Editing a minibinder against methionine--tRNA ligase

The target was methionine--tRNA ligase from the Patescibacteria group, possibly a single domain of it.

Target sequence: MISYEDFKKVDLKTATIEKAEAVEGSEKLVRLEINVGSEKRQIVAGVIKNYPPETLTGKQIIIVANLEPKKLMGLESQGMLLAVDSPDGPILLTPDKKVEDGAIIK

Starting binder sequence: SERYSLLSEEEKKELAKELREVHDEFFKEYGSVDSDEKIEKLYEKFAEVAKKFGYSEKELEEFREELFNYFQVVPPYEPDYVREVVYMLR

Computed backbone of the complex, before any changes:
Amino acid sequence: MISYEDFKKVDLKTATIEKAEAVEGSEKLVRLEINVGSEKRQIVAGVIKNYPPETLTGKQIIIVANLEPKKLMGLESQGMLLAVDSPDGPILLTPDKKVEDGAIIK
Amino acid sequence: SERYSLLSEEEKKELAKELREVHDEFFKEYGSVDSDEKIEKLYEKFAEVAKKFGYSEKELEEFREELFNYFQVVPPYEPDYVREVVYMLR
Repeated sequence: MISYEDFKKVDLKTATIEKAEAVEGSEKLVRLEINVGSEKRQIVAGVIKNYPPETLTGKQIIIVANLEPKKLMGLESQGMLLAVDSPDGPILLTPDKKVEDGAIIK
Repeated sequence: SERYSLLSEEEKKELAKELREVHDEFFKEYGSVDSDEKIEKLYEKFAEVAKKFGYSEKELEEFREELFNYFQVVPPYEPDYVREVVYMLR
């Protein structure tokens, strides 16, 4: 079990995907340009099996905003989206109704 | 990587073949790569192959980091990651 203090260390925010492209060298990864309200970022995500890049633009997602940047397939990733790990591929977590980018999630 | 650029075309093909063999044997024995312990075991087997082709300890540490990053963002149910592994070692 974790404490509420531990949970508060994770900075969860809403974001909108503004651009999505397949990653060179991978059949699974997409490069996303996202709007987090106060800023725009690049993240790399393994969702292409269920989400061809052309279907992603305009979708709202939930991200962990305070991860250390990571290198993946030669690209910098500045966060991580949340998805369900299902046997049929990833399923994105999204706000049930349209919200502002960069909204706080508790 | 610096080492990959020094390999002949024959060596590059043999590297890819051996990495594929590791993948296929690993999947058959251990199934999906769904824990840090499995990622570490998988890395060790890929690293043994890369060492035979002259990869340095520094290059292997960079490869290890990318391998862990890959499995943090790709579902464990995706069985074939050899293409990405070859790309990480390029």

All structures and effects described here came from computational assessment of the interface, not from experiment.

The first mutant, E66D with Y77K, scored above the starting design and became the reference, the running best on which further edits were made. In the binder's fourth helix, the shorter Asp66 kept the hydrogen bond that Glu66 had made to the backbone of target Met73. In the following loop, Tyr77 had rested against target Asp85, Ser86 and Pro87, whereas Lys77 only grazed the latter two. A positive charge near Asp85 may have helped, but the contacts did not clearly explain the gain.

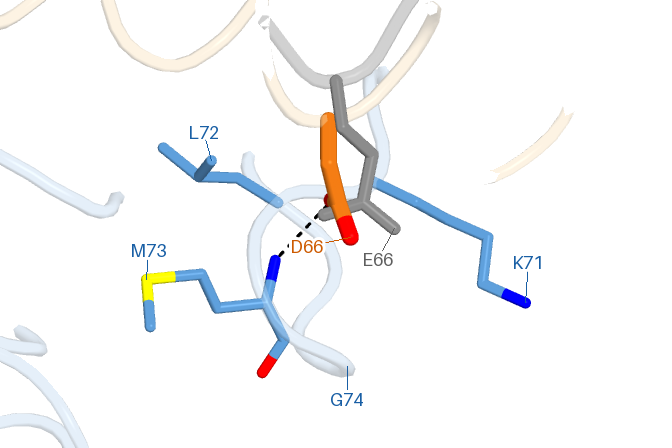
E66D beside target Lys71, Leu72 and Met73, with the old side chain in gray, the new one in orange and target residues in blue. Only one of the repeated predictions is pictured each time, with dashes for its possible hydrogen bonds; the description keeps to bonds found in a majority of the models.

D80P with Y87M scored far below the reference. Binder loop residue Asp80 had made a backbone hydrogen bond to target Lys28, which proline hardly reached. In the fifth helix, Met87 retained Tyr87's packing against target Gly25 and Met73 but lost the hydrogen bond and packing with Glu24. Proline restricts the backbone, so it may also have distorted the loop.

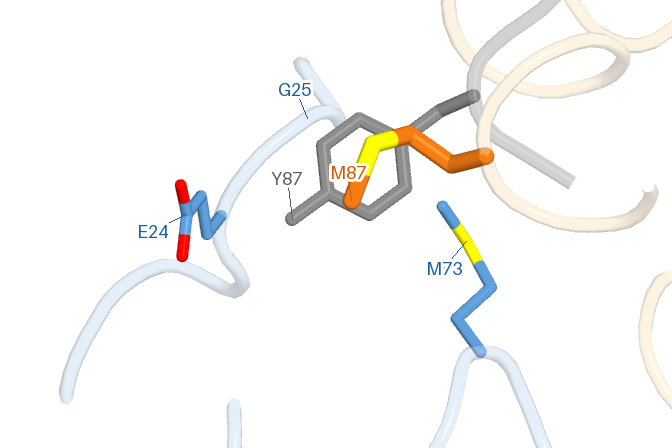
Y87M with target Glu24, Gly25 and Met73.

Y70V with V73G was predicted to impair binding severely, and no reliable pose emerged. In the binder's fourth helix, Tyr70 had leaned on target Leu29, and Val73 had formed a backbone-to-backbone hydrogen bond with target Gly46. Smaller side chains offer less hydrophobic surface, and glycine tends to loosen helices, so either edit could have been responsible.

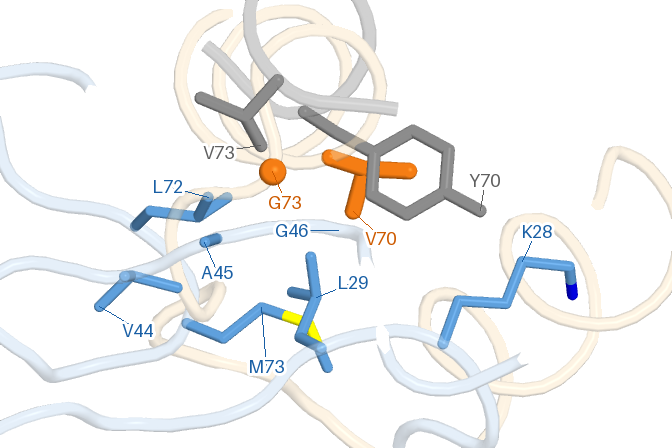
Y70V and V73G laid onto the reference pose, near target Leu29, Gly46 and Leu72.

For D66G with Y87R, the predicted effect was negative. Gly66 had no side chain to bond with the backbone of target Met73. Arg87 still lay against target Gly25 and Met73 but gave up Glu24, despite their opposite charges. Both edits removed a hydrogen bond, and their costs could not be separated.

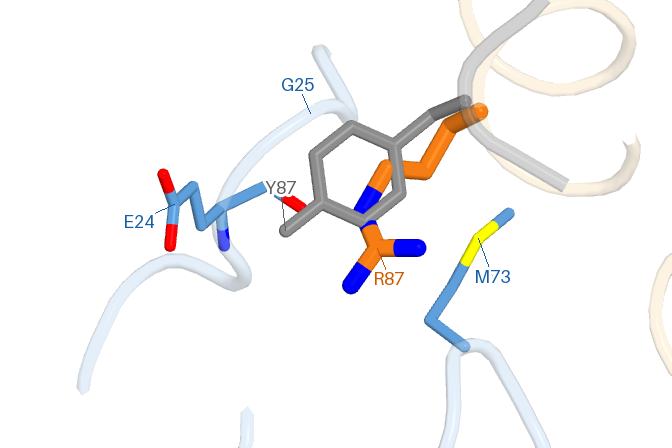
Y87R with target Glu24, Gly25 and Met73.

The mutant carrying V73Y and R83N scored far below the reference. Tyr73 packed against target Lys70, Leu72 and Met80, but the backbone bond to Gly46 disappeared, as did binder Asp66's bond to target Met73. The bulky ring may have displaced the helix. In the binder's fifth helix, the short, neutral Asn83 could not reproduce Arg83's salt bridge to target Glu27.

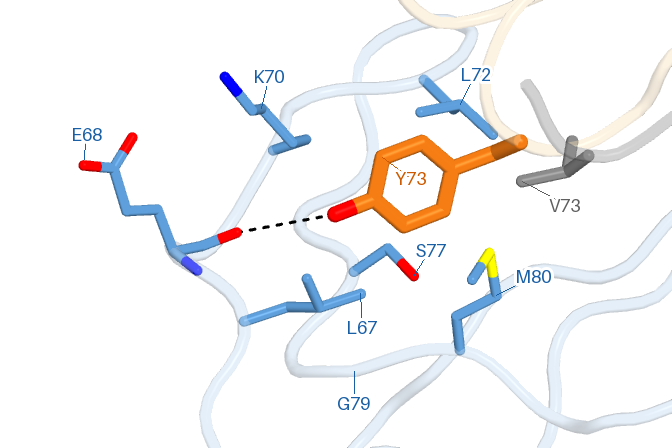
V73Y with target Lys70, Leu72 and Met80.

D66L with Y87M had a strongly negative predicted effect. Leu66 exchanged the hydrogen bond to target Met73 for packing on Lys71, and Met87 again lost target Glu24. A nonpolar side chain cannot satisfy a backbone polar group, which may be why leucine was a poor substitute for the acid.

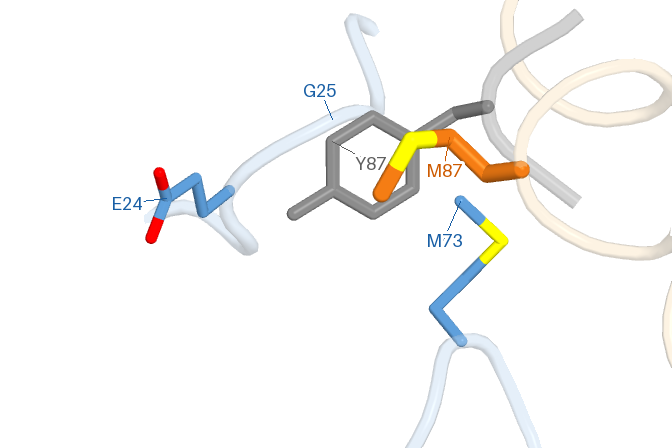
Y87M, here paired with D66L, beside target Glu24, Gly25 and Met73.

G31P, F53Y and P75N together scored about level with the reference and were not kept. Binder positions 31, in a loop, and 53, in the third helix, had no stable target contact before or after. In the loop following the fourth helix, Asn75 packed on target Asp85 where Pro75 had packed on Pro90, without making a hydrogen bond.

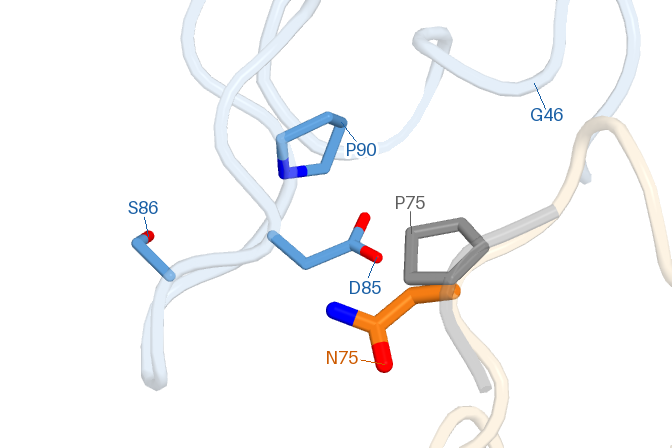
P75N with target Asp85, Ser86 and Pro90.

P75N with P76S was predicted to improve binding, and this mutant became the reference. Asn75 now hydrogen-bonded to target Asp85 and the backbone of Ser86, and packed on Gly89. Pro76 had only brushed Asp85, but Ser76 bonded to it through both side chain and backbone. Replacing prolines frees backbone NH groups and relaxes a loop. Since Asn75 had made no such bonds beside Pro76, the serine probably helped it settle.

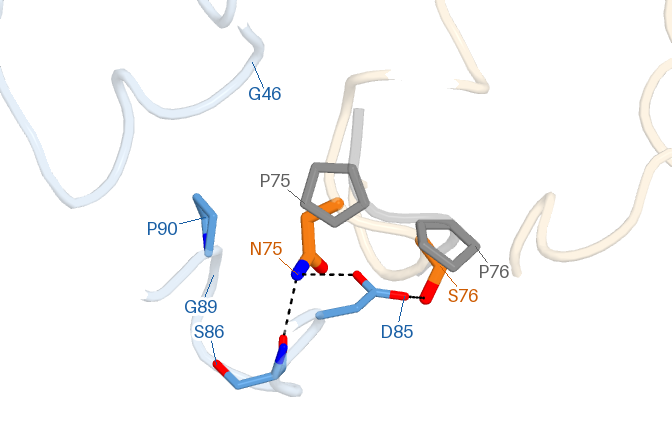
P75N and P76S with target Asp85, Ser86, Gly89 and Pro90.

L60I with E84D left predicted binding essentially unchanged and was not carried forward. Binder position 60, in the fourth helix, made no lasting contact either way. In the fifth helix, Asp84 preserved Glu84's hydrogen bonds to target Ser26 and the Glu27 backbone. It lost the Lys28 salt bridge and Met73 packing and sat near Glu27's like charge, apparently at little net cost.

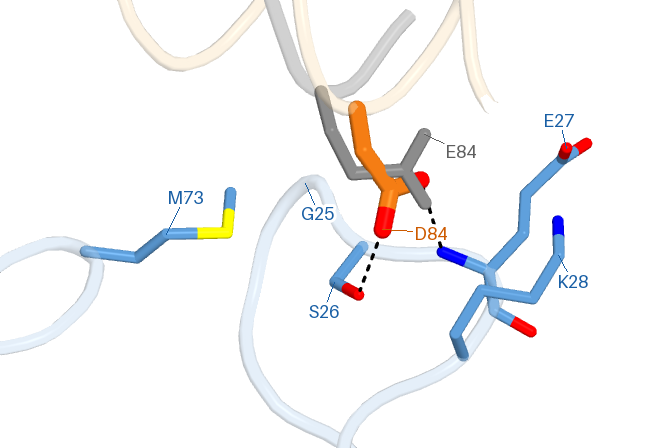
E84D with target Ser26, Glu27, Lys28 and Met73.

The triple mutant S76A, E78K and R83F scored far below the reference. Ala76 lost the bonds to target Asp85. Binder loop residue Glu78 had packed on target Lys28, whereas Lys78 put a positive charge near target Lys49. Phe83 traded the salt bridge with target Glu27 for packing on Gly25. Each edit plausibly worsened the polar match.

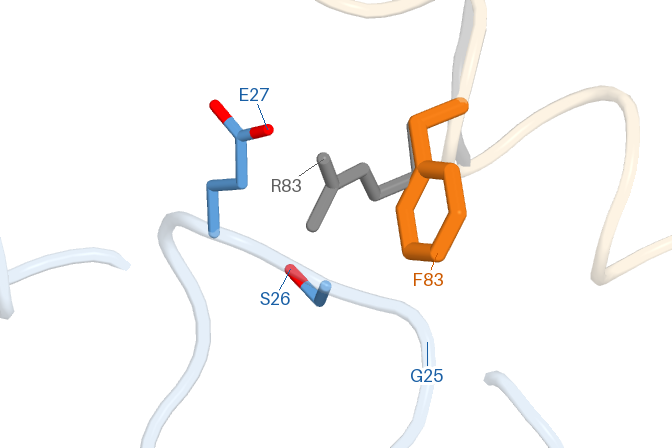
R83F with target Gly25, Ser26 and Glu27.

D80E with E84Q was predicted to impair binding greatly and yielded no dependable pose. Binder Asp80 had bonded to target Lys28 through the backbone, and Glu84 had engaged Ser26, Glu27, Lys28 and Met73. Lengthening one acid and neutralizing the other may have upset the fit to this target loop, though without a pose that remained a guess.

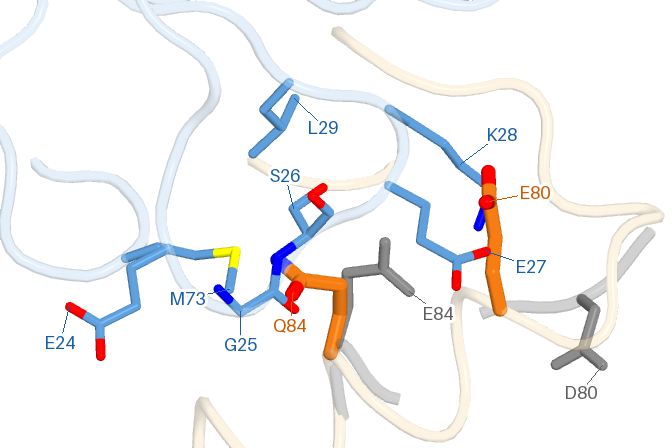
D80E and E84Q laid onto the reference pose, near target Ser26, Glu27 and Lys28.

The predicted effect of Y70E with D80Q was strongly negative. Glu70 still touched target Leu29, but placed a charge against a hydrophobic side chain. Gln80 lost the backbone bond to target Lys28. Binder Asp66 also lost its bond to target Met73, and Glu84 its salt bridge to Lys28, suggesting that the disturbance spread.

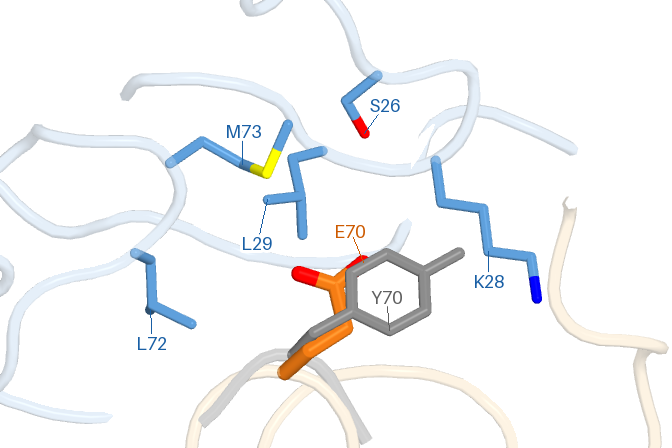
Y70E with target Lys28, Leu29, Leu72 and Met73.

N69D with D80P scored far below the reference, with no trustworthy pose. Asn69, in the binder's fourth helix, had packed on target Lys70 and Leu72 and bonded to the Lys71 backbone. Aspartate lacks the amide's hydrogen-bond donor, which could matter there. However, D80P, at the contact with target Lys28, had already appeared in a poorly scoring mutant.

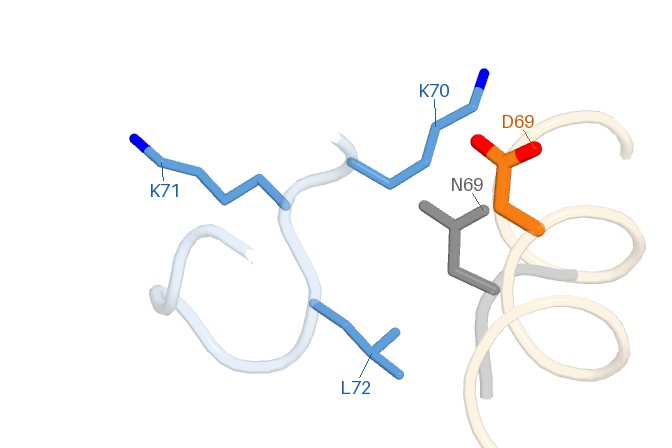
N69D with target Lys70, Lys71 and Leu72.

E21K, Q72R and E84D together had a positive predicted effect, giving a new reference. Position 21, in the binder's second helix, made no steady contact. In the fourth helix, Gln72 had skimmed target Lys70 and Met80, and Arg72 skimmed only Met80. Asp84 behaved as before, keeping its bonds to target Ser26 and Glu27. Elsewhere, binder Tyr70, Val74 and Asn75 gained packing on target Leu72, Lys28 and Asp85, respectively, while Asp80 lost its Lys28 bond. E84D had been neutral alongside L60I, so the other edits may have contributed, but their own contacts did not show how.

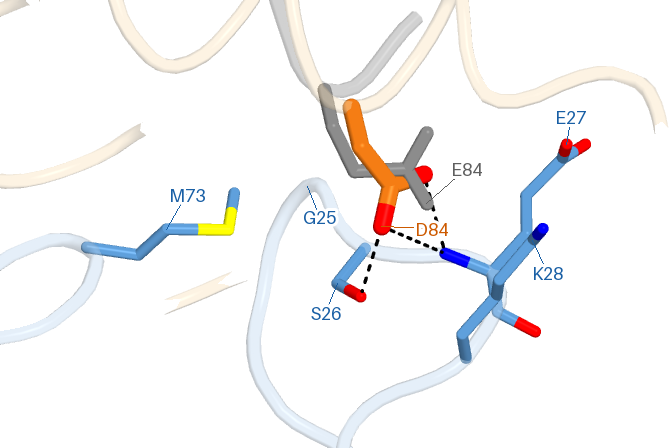
E84D, here combined with E21K and Q72R, beside target Ser26, Glu27 and Lys28.

Y70F with D84T was predicted to impair binding markedly. Tyr70 had covered target Leu29, Leu72 and Met73, whereas Phe70 lay against Lys28 and Leu29. Thr84 kept the hydrogen bond to target Ser26 and touched Met73, but lost the bond to the Glu27 backbone. Removing the charge beside Glu27 evidently did not compensate for the losses.

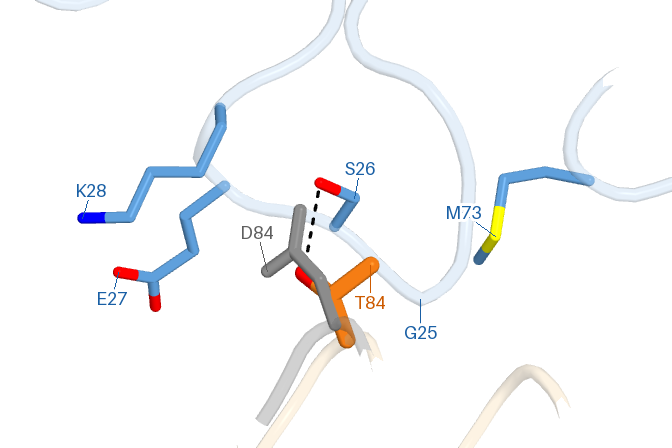
D84T with target Ser26, Glu27 and Met73.

E78D with Y87M scored about the same as the reference, which stayed in place. Asp78 retained Glu78's backbone bond to target Lys28 and replaced packing on Lys49 with packing and a salt bridge at Lys28. Met87 packed only on target Gly25. Either the salt bridge offset the lost tyrosine contacts, or the earlier Y87M mutants had suffered mainly from D80P and D66L.

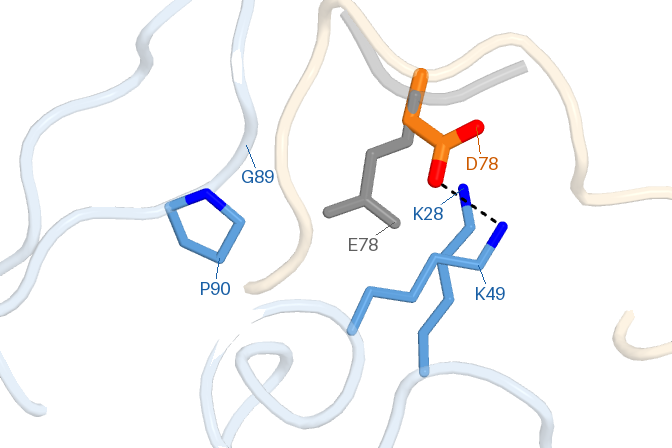
E78D with target Lys28 and Lys49.

For E78F with Y87F, the predicted effect was negative. Phe78 kept the backbone bond to target Lys28 and packed on Lys49, Asp88 and Gly89, but removed an acid from a lysine-rich patch. Phe87 preserved tyrosine's packing yet lacked the hydroxyl that bonded to target Glu24. The added packing apparently could not replace polar complementarity.

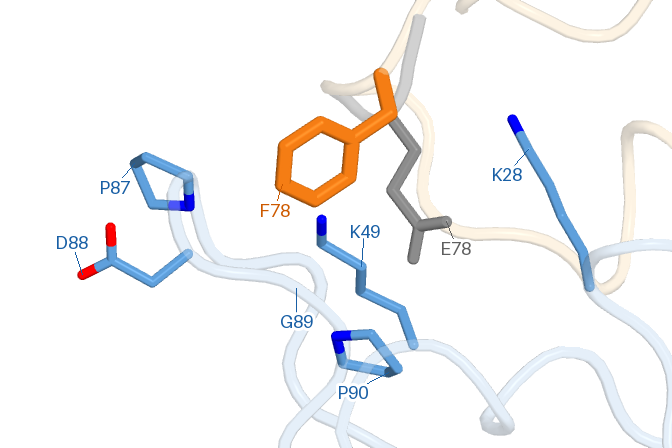
E78F with target Lys28, Lys49, Asp88 and Gly89.

S76D with E78Q scored below the reference. Asp76 abandoned Ser76's bonds to target Asp85 and formed a salt bridge with Lys28, perhaps because the two aspartates repelled each other. Gln78 held no consistent contact, and binder Pro79 lost its backbone bond to target Lys28.

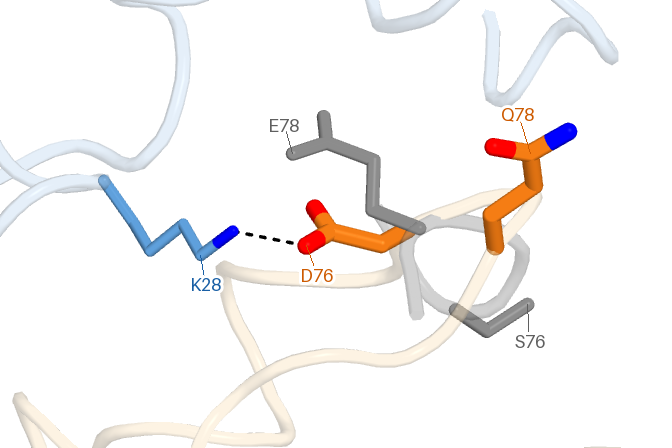
S76D and E78Q near target Lys28, with the reference binder laid onto the new pose.

E78P with Y81F had a large negative predicted effect and produced no convincing pose. Binder Glu78 had made a backbone bond to target Lys28, while Tyr81, in the same loop, had scarcely reached it. A proline directly before Pro79 may have forced an unsuitable loop shape, although Y81F could not be ruled out.

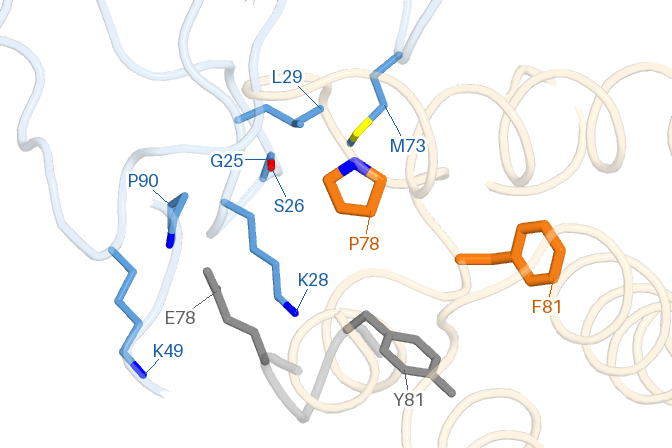
E78P and Y81F laid onto the reference pose, near target Lys28 and Lys49.

The best design overall was the reference established by E21K, Q72R and E84D, which also carried E66D, Y77K, P75N and P76S. It scored far above the start and had a confidently predicted interface.

Final binder sequence: SERYSLLSEEEKKELAKELRKVHDEFFKEYGSVDSDEKIEKLYEKFAEVAKKFGYSEKELEEFREDLFNYFRVVNSKEPDYVRDVVYMLR

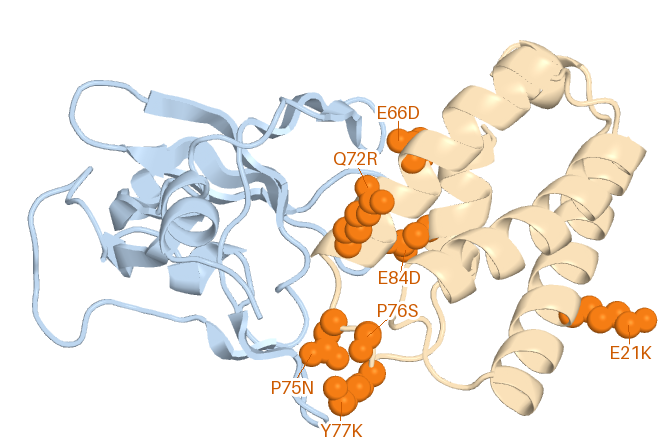
The final complex, with the target in pale blue, the binder in pale orange and side chains that differ from the start as orange spheres.

Although edits were always tested in combination, the predictions favored a consistent pattern. In the binder's fourth helix, they favored an acid at 66 and asparagine at 69 for the backbone of target Met73 and Lys71. Tyrosine at 70 covered target Leu29, Leu72 and Met73, and a compact valine at 73 allowed the backbone bond to Gly46.

In the binder loop, the predictions favored Asn75, Ser76 and Lys77 as hydrogen-bond donors around target Asp85, with Lys77 ultimately adding a salt bridge. Position 78 preferred an acid near target Lys28 and Lys49. Every mutant replacing Asp80 fared badly, even though its direct bond proved dispensable. In the fifth helix, the favored residues were Arg83 for target Glu27, an acid at 84 for Ser26 and the Glu27 backbone, and Tyr87 for Glu24, Gly25 and Met73, although methionine was tolerated there alongside Asp78. Binder Met88 added packing on target Met73.

The predictions argued against prolines at 78 or 80, glycine or a bulky ring at 73, like charges facing target Asp85 or Lys49, and trading well-placed hydrogen bonds for hydrophobic bulk.